The target was the cell division protein FtsZ from Bacteroidales.

Target sequence: MTDSCILENFQQPFPVSFKVIGIGTGAIDIIKEVESFGYNCVGSLVAKSTDDCIPMDDDKMAIIVAQDNEELANAIAKTYHDAGVLTIGLVYDADISCYDSIAIDSENIPEVIRILLAPLATMGYICYDFNDLCTTLRNRRFLKTLVADGKSIEDAVINMQRKMENVAVDKIEFISALLYFNRERLAAITMDDMAPFNNIISGLPESIDVIWGVNFDNTLSDDIIRLTFIMSGREL

Starting minibinder sequence: MKIHQIVVTRFPDDEVDSYVKRAHVFVAEEGEKPTLANTSVTVDLDEETGEVTVKSENRDPELIEAAIEALRS

Backbone model:
């Protein structure tokens, strides 16, 4: 019976390439919320030491979440970063050199995690892949995320423009712009409906590089369009 | 089906030491309103090497050729 315990490890439902590692205070609750996203390509854990976090050959991204215990967070991040894994920190304080990009004092950590994972964990329609996320975040120092919902693309864009008013746009170097909706809406969305999305992108300063895509998220109600921005920059 | 729109973006790519141009090609039936449901082709061009990568599942050669032409113009 005991050697068949290896079979319990093989009963993980899917190979995981993306890791969410919670450290210290609040980590259990954050990891529970991440697990509730239902993303099969995502593994999550609460780490108590570097021994809990051994980079695997298939690891592509590690999101390190730490509201305290910065020393352990930096050590874990460094092991993934040195292994070539895209390493993101949602942290209170950090040795920035241990990470590709960090967000300091995020107000809604599970929402930031969802924004970072959804491009990879939901069904793509207009191509956006892991390399595009790497282009946006690898060695970019700082990141910020925004999400805006609306009943139409236009409404979501208006709401995003309001949120962008609180962002230092002159310090943004890169934006990944992702549009999400339930697959059932696809046939009803015209290219004229896309115009507000095209216009917010073309209205950005020319110094900002943009990659965009469209994914289906069938967990969204059929009257919701979601727009996310993943933004990065060395001075952001 | 005819080409309705080609959207081009340009960005420094993580995997290469140069800029990449990406084209999304959208098609529509003649006389019909174009929708997002119309299948598109996505093509990357490495500006330094000229290497072409097709990113989309749709690999219609006429659409790929149009994308490459737009990327090289």
């Amino acid at each position: 019976m005991t050697d068949s315990c290896i079979l319990e490890n093989f009963q993980q439902p899917f190979p995981v390439s993306f890791k969410v590692i919670g450290i210290g205070t609040g980590a259990i609750d954050i990891i529970k919320e991440v697990e509730s996203f239902g993303y099969n390509c995502v593994g999550s854990l609460v780490a108590k030491s570097t021994d809990d976090c051994i980079p695997m050959d298939d690891d592509k991204m590690a999101i390190i979440v730490a509201q305290d215990n910065e020393e352990l967070a930096n050590a874990i991040a460094k092991t993934y970063h040195d292994a070539g894994v895209l390493t993101i920190g949602l942290v209170y304080d950090a040795d920035i050199s241990c990470y590709d990009s960090i967000a300091i004092d995020s107000e809604n950590i599970p929402e930031v995690i969802r924004i970072l994972l959804a491009p990879l964990a939901t069904m793509g329609y207009i191509c956006y892949d892991f390399n595009d996320l790497c282009t946006t975040l690898r060695n970019r120092r700082f990141l910020k995320t925004l999400v805006a919902d609306g009943k139409s693309i236009e409404d979501a864009v208006i709401n995003m423009q309001r949120k962008m008013e609180n962002v230092a746009v002159d310090k943004i170097e890169f934006i990944s712009a992702l549009l999400y909706f339930n697959r059932e809406r696809l046939a009803a969305i015209t290219m004229d409906d896309m115009a507000p999305f095209n216009n917010i992108i073309s209205g950005l300063p020319e110094s900002i590089d943009v990659i965009w895509g469209v994914n289906f998220d069938n967990t969204l109600s059929d009257d919701i369009i979601r727009l996310t921005f993943i933004m990065s920059g060395r001075e952001l | 089906m005819k080409i309705h729109q080609i959207v081009v973006t340009r960005f420094p790519d993580d995997e290469v030491d140069s800029y990449v141009k990406r084209a999304h090609v959208f098609v529509a039936e003649e006389g019909e309103k174009p929708t997002l449901a119309n299948t598109s082709v996505t093509v990357d061009l490495d500006e330094e090497t000229g290497e072409v990568t097709v990113k989309s599942e749709n690999r219609d050669p006429e659409l790929i050729e149009a994308a490459i032409e737009a990327l090289r113009s």

All structures and changes in binding described here were predicted by computation, and none was measured in the laboratory.

## Candidate 1: P12→V/L36→Q

In the binder, strand residue P12 packed against the target's F174 and D209. Loop residue L36 lay among the target's F181, L186, I189 and M194, its backbone hydrogen-bonded to Y125 and I189. The prediction for P12→V/L36→Q was that binding deteriorated sharply, so the starting design remained the parent sequence. No reliable pose emerged. A polar glutamine may have suited the hydrophobic pocket poorly, but the effects of the swaps could not be separated.

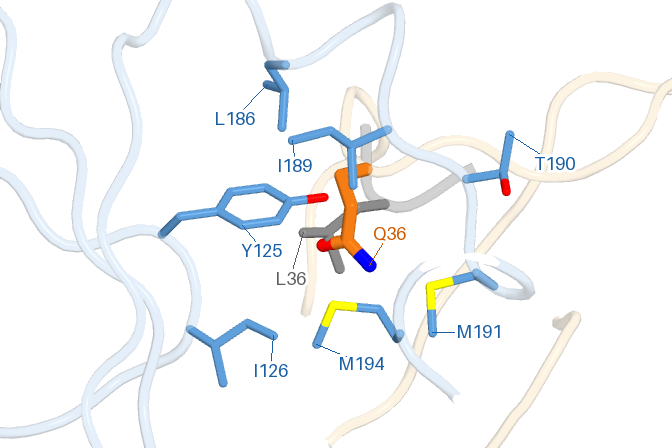
L36→Q, with the old side chain in gray, the new one in orange and target residues, including L186, I189 and M194, in blue. Only one of the repeated predictions is pictured each time, with dashes for its possible hydrogen bonds; a bond that most other predictions lack is treated as absent in the text.

## Candidate 2: Q5→E

Q5, on the binder's first strand, only grazed the target's M191 and N198. On computation, Q5→E seemed neutral for binding and was not retained. Glutamate still brushed M191, and the binder's N38 gained a backbone hydrogen bond to target Y125. The position was probably too peripheral for a charge to matter.

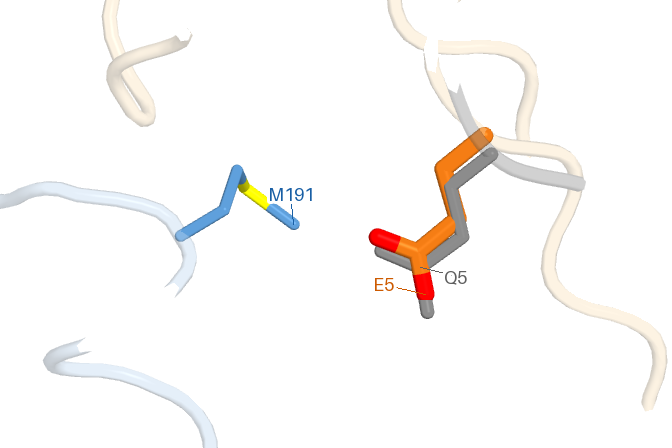
Q5→E beside target M191.

## Candidate 3: F11→M

F11, also on the first strand, rested against the target's F174 and I211. With F11→M, predicted binding suffered severely, and the swap was discarded. The complex could not be modelled with confidence. Methionine is hydrophobic but flexible, which suggested that this patch favored a flat, rigid ring.

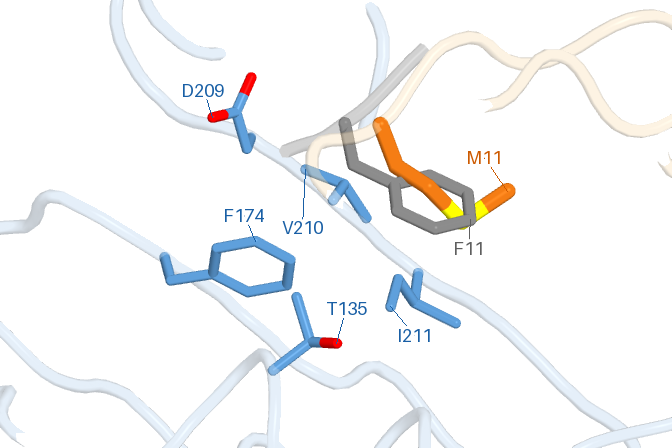
F11→M among target residues including F174 and I211.

## Candidate 4: Q5→E/K55→R

Alongside the marginal Q5, this candidate altered binder loop residue K55, which packed on target C127 and formed a salt bridge with D129. The variant was expected to bind more weakly than the parent sequence and was set aside. E5 skimmed M191, while R55 kept the lysine's contacts and also paired with target D132. Since Q5→E alone had been neutral, arginine was the likelier cause, although its contacts did not explain the loss.

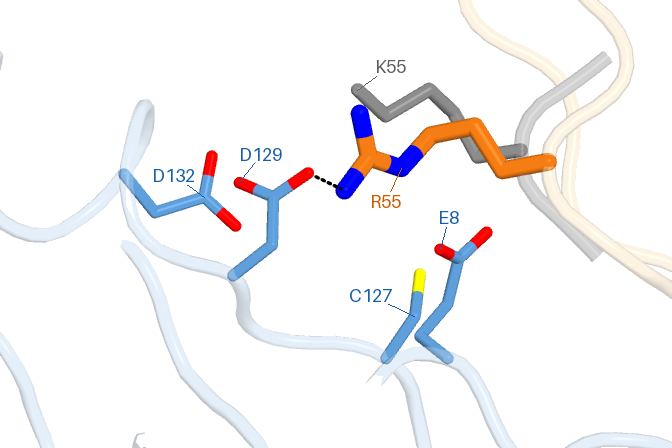
K55→R near target C127, D129 and D132.

## Candidate 5: D13→K/P34→M

Both positions lay in binder loops. D13 hydrogen-bonded to target N131 while sitting near the like charge of D132, and P34 met target M191 through packing and a backbone hydrogen bond. For modelled binding, D13→K/P34→M was highly detrimental, and the pair was dropped. No dependable pose was found. Any relief of charge repulsion may have been outweighed by losing the N131 bond or the proline's rigidity.

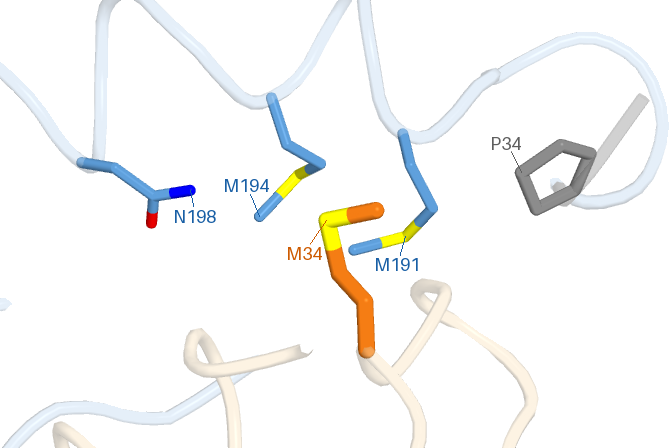
P34→M, laid onto the earlier design's pose, near target M191, M194 and N198.

## Candidate 6: E15→P

The binder's E15, in a loop, made only glancing contact with target N131. The computed result of E15→P was that binding deteriorated, leaving the parent sequence unchanged. The variant had no well-defined pose. Proline restricts the backbone and lacks an amide hydrogen, so it may have distorted the loop carrying D13 and D14.

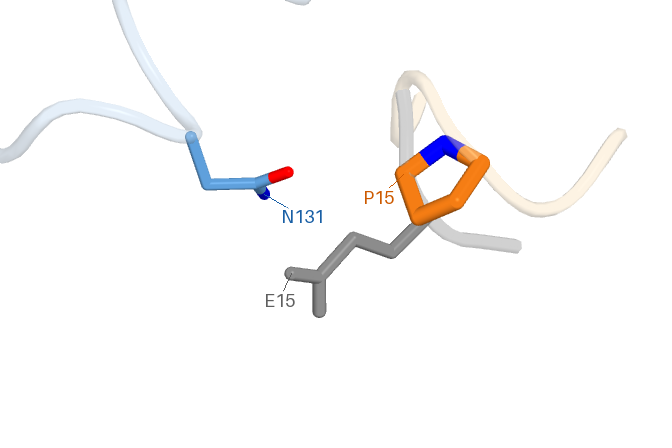
E15→P beside target N131.

## Candidate 7: D13→M/L36→K

These swaps replaced the binder's hydrogen-bond partner for target N131 and the leucine in the pocket around target I189. In the prediction, D13→M/L36→K appeared to hurt binding, and neither was kept. M13 merely brushed target T135, K36 held no stable contact, and the binder's A37 left target L186. A charged lysine was plausibly excluded from the hydrophobic pocket, though the lost N131 bond could also have contributed.

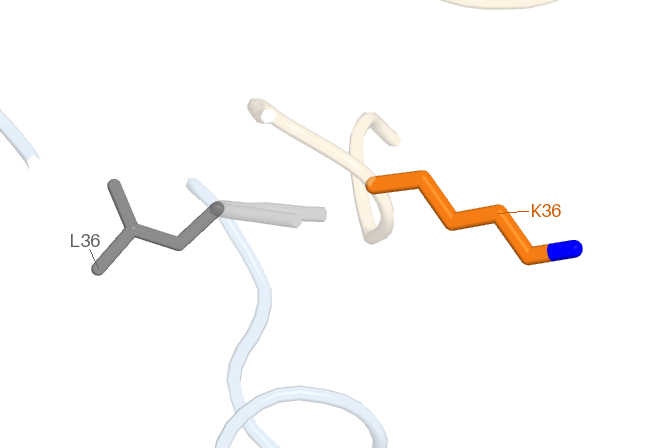
L36→K, with the old binder laid onto the new pose and no target residue close enough to draw.

## Candidate 8: L36→A

Here the binder's L36, which packed on target F181, L186, I189 and M194, was changed alone. With L36→A, modelled binding suffered, and leucine was retained. Alanine preserved the backbone hydrogen bonds and touched target Y125 and I189, but no longer reached F181, L186 or M194. The pocket apparently needed nonpolar bulk as well as a correctly placed backbone.

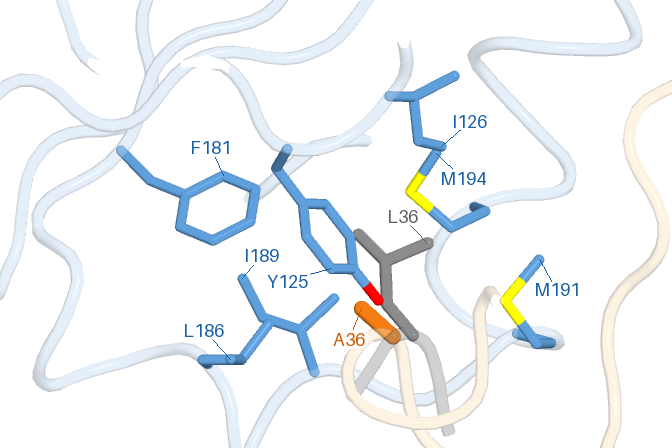
L36→A among target residues including Y125, F181, L186, I189 and M194.

## Candidate 9: L36→I

The same pocket-filling leucine was next exchanged for its isomer. The L36→I variant was expected to bind about as tightly as the parent sequence, which stayed in place. Isoleucine kept the backbone bonds and packing on target I189 and M194, trading F181 and L186 for Y125, I126 and V214. Elsewhere, binder N38 gained a backbone bond to Y125, and D13 moved away from target D132. Similar hydrophobic volume seemed sufficient despite the different branching.

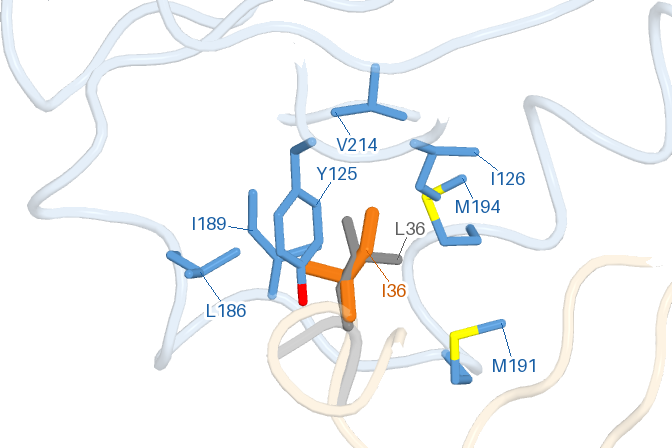
L36→I among target residues including Y125, I126, I189, M194 and V214.

## Candidate 10: Q5→D

The binder's Q5, at the fringe of target M191 and N198, was replaced by a shorter, acidic residue. As far as predicted binding went, Q5→D was neutral, and it was not adopted. Aspartate made no lasting target contact, again suggesting that the glutamine contributed little.

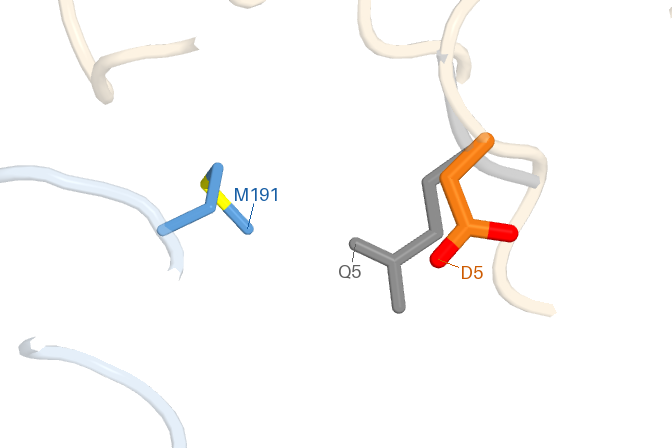
Q5→D near target M191.

## Candidate 11: H4→F

H4, on the binder's first strand, lightly touched target M191. Under H4→F, computed binding held steady, and the parent sequence was kept. Phenylalanine packed against M191, a chemically compatible partner, but the contact was perhaps too peripheral to make a difference.

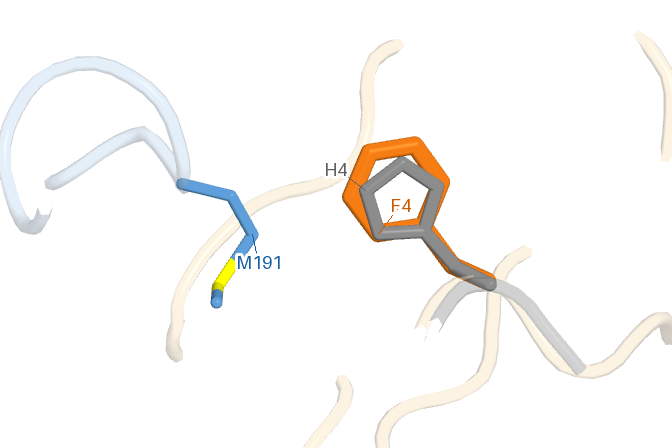
H4→F beside target M191.

## Candidate 12: K2→I/A28→Y

Neither K2, on the binder's first strand, nor A28, on its second, had a persistent target contact. In the model, K2→I/A28→Y seemed to help binding, and this candidate became the parent sequence. The new side chains also lacked stable contacts, but binder H4 now packed on target M191 and binder T35 on T190. Isoleucine and tyrosine both favor strands and may have steadied the sheet, although neither could be credited individually.

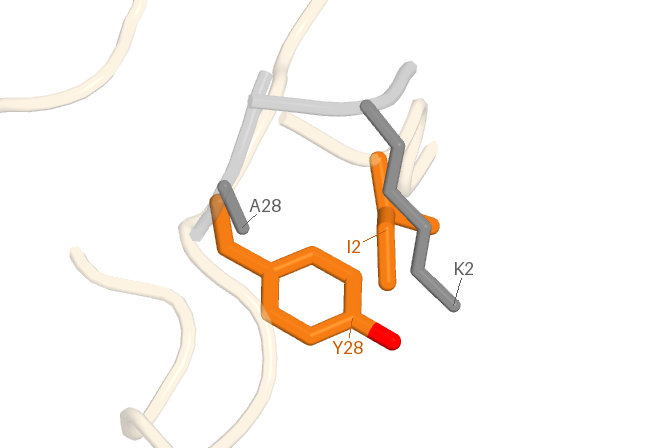
K2→I/A28→Y, with no target residue close enough to draw.

## Candidate 13: V7→H

V7, on the binder's first strand, just reached target W212. With V7→H, predicted binding improved, and the swap was carried forward. Histidine lightly touched target N198 and W212, while binder L36 gained packing on Y125. A polar ring could suit a site between an amide and an indole, but such faint contacts explained the gain only in part.

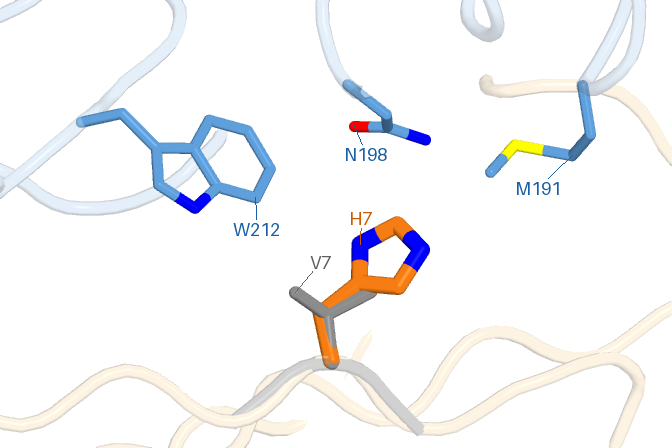
V7→H near target M191, N198 and W212.

## Candidate 14: A37→V

Binder loop residue A37 packed on target L186 and made a backbone hydrogen bond to Y125. The A37→V variant was expected to bind much more tightly than the parent sequence and replaced it. Valine kept the hydrogen bond but lost the L186 contact. Packing on target M191 shifted from binder H4, F26 and P34 to I3, while H7 hydrogen-bonded to target N198 and H24 packed on C127. The branched side chain may have constrained the loop and reseated the binder, making the benefit indirect.

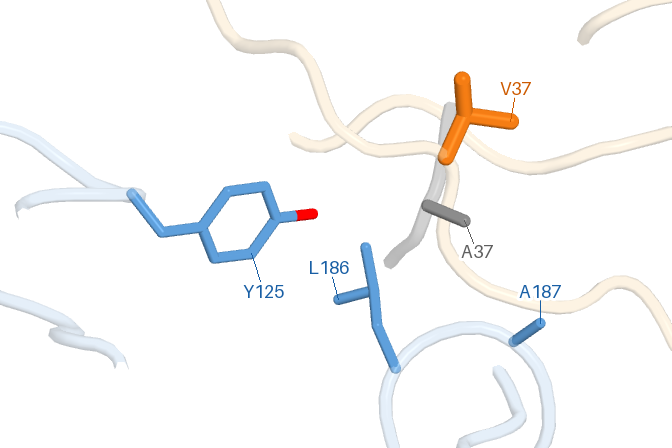
A37→V near target Y125, L186 and A187.

## Candidate 15: P34→E

In the new parent sequence, P34 engaged target M191 only through a backbone hydrogen bond. For computed binding, P34→E was strongly detrimental, and proline stayed. The bond survived, but binder I3 lost M191, and binder T35 lost both its packing on target T190 and its hydrogen bond to the A187 backbone. Proline probably shaped the loop for its neighbors, consistent with the earlier candidate containing P34→M.

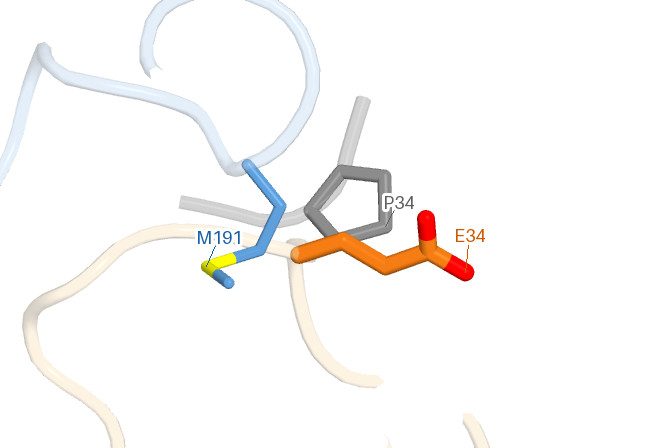
P34→E beside target M191.

## Candidate 16: R22→S

R22, on the binder's second strand, formed a salt bridge with target D132. The prediction for R22→S was that binding deteriorated markedly, so the swap was rejected. No trustworthy pose was obtained. Short, uncharged serine could not replace the salt bridge, which may also have offset the repulsion between binder D13 and D132.

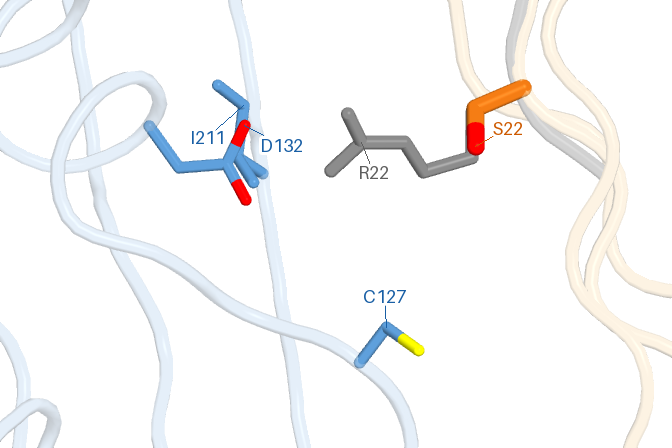
R22→S, laid onto the earlier design's pose, near target C127, D132 and I211.

## Candidate 17: Y28→K

By this stage the binder's Y28 had come to pack on target T190 and M191. In the prediction, Y28→K appeared to hurt binding greatly, and tyrosine was retained. Lysine found no stable partner, binder I3 lost M191, and binder H24 lost target C127 and its bond to the W212 backbone. New contacts from binder E15 to N131, F26 to M191 and K33 to T190 evidently did not compensate. The aromatic ring probably helped seat the sheet against the target.

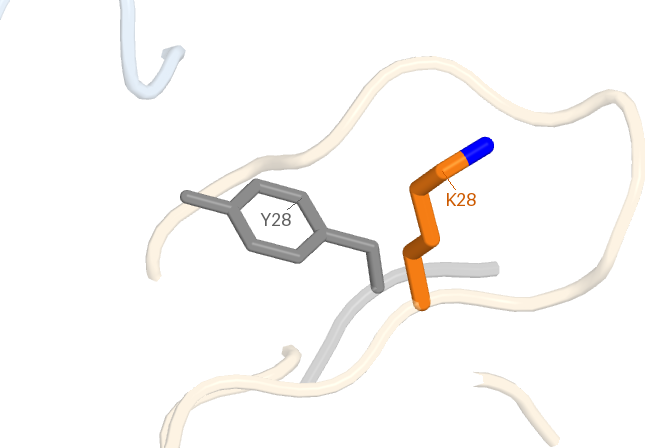
Y28→K, with the old binder laid onto the new pose and no target residue close enough to draw.

## Candidate 18: L36→R

The binder's L36 now packed on target Y125, L186, I189 and M194, with a backbone hydrogen bond to I189. With L36→R, modelled binding suffered heavily, and the parent sequence stood. The binder could not be placed with any certainty. Burying a large, charged group among nonpolar residues was probably too costly, in keeping with the candidates carrying glutamine or lysine here.

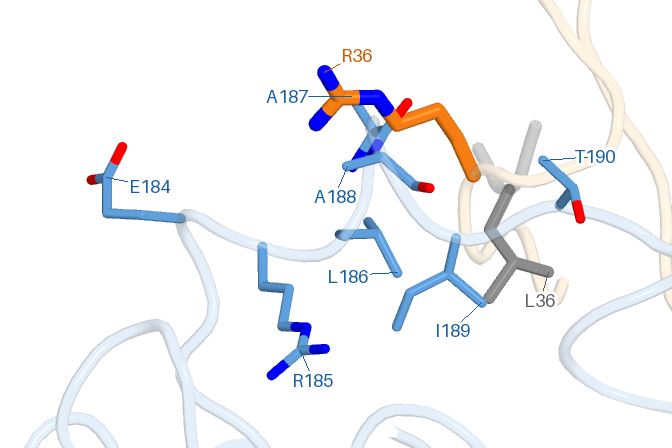
L36→R, laid onto the earlier design's pose, near target residues including L186 and I189.

## What the predictions favored

The best design was candidate 14, which carried K2→I/V7→H/A28→Y/A37→V and was predicted, with a confidently modelled interface, to bind far better than the starting design.

Final sequence: MIIHQIHVTRFPDDEVDSYVKRAHVFVYEEGEKPTLVNTSVTVDLDEETGEVTVKSENRDPELIEAAIEALRS

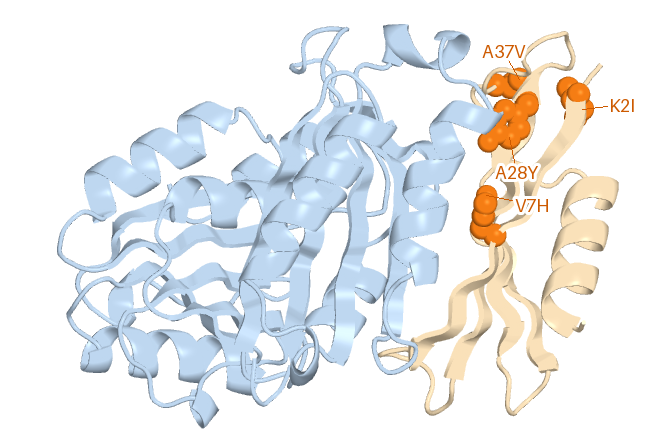
The final complex, with the target in pale blue, the binder in pale orange and the side chains differing from the start as orange spheres.

The predictions favored a binder that covered the target's hydrophobic patches with well-fitted side chains. Position 36 needed a sizeable aliphatic residue, leucine or isoleucine, against target Y125, I189 and M194. Phenylalanine was preferred at 11 against F174 and I211, tyrosine at 28 against T190 and M191, and histidine at 7 beside N198 and W212. Proline at 34 and valine at 37 appeared to position the loop whose backbone bonded to target M191, I189 and Y125.

Among charged contacts, the predictions favored arginine at 22 opposite target D132 and, less directly, lysine at 55 opposite D129. Binder D14 paired with target R138, and H24 and F26 packed on I126 and W212, but these positions were never varied. Positions 4 and 5 tolerated the swaps tried without gain. The changes to avoid were small, polar or charged residues at 36, loss of the rings at 11, 28 or 34, removal of the charge at 22, and proline at 15.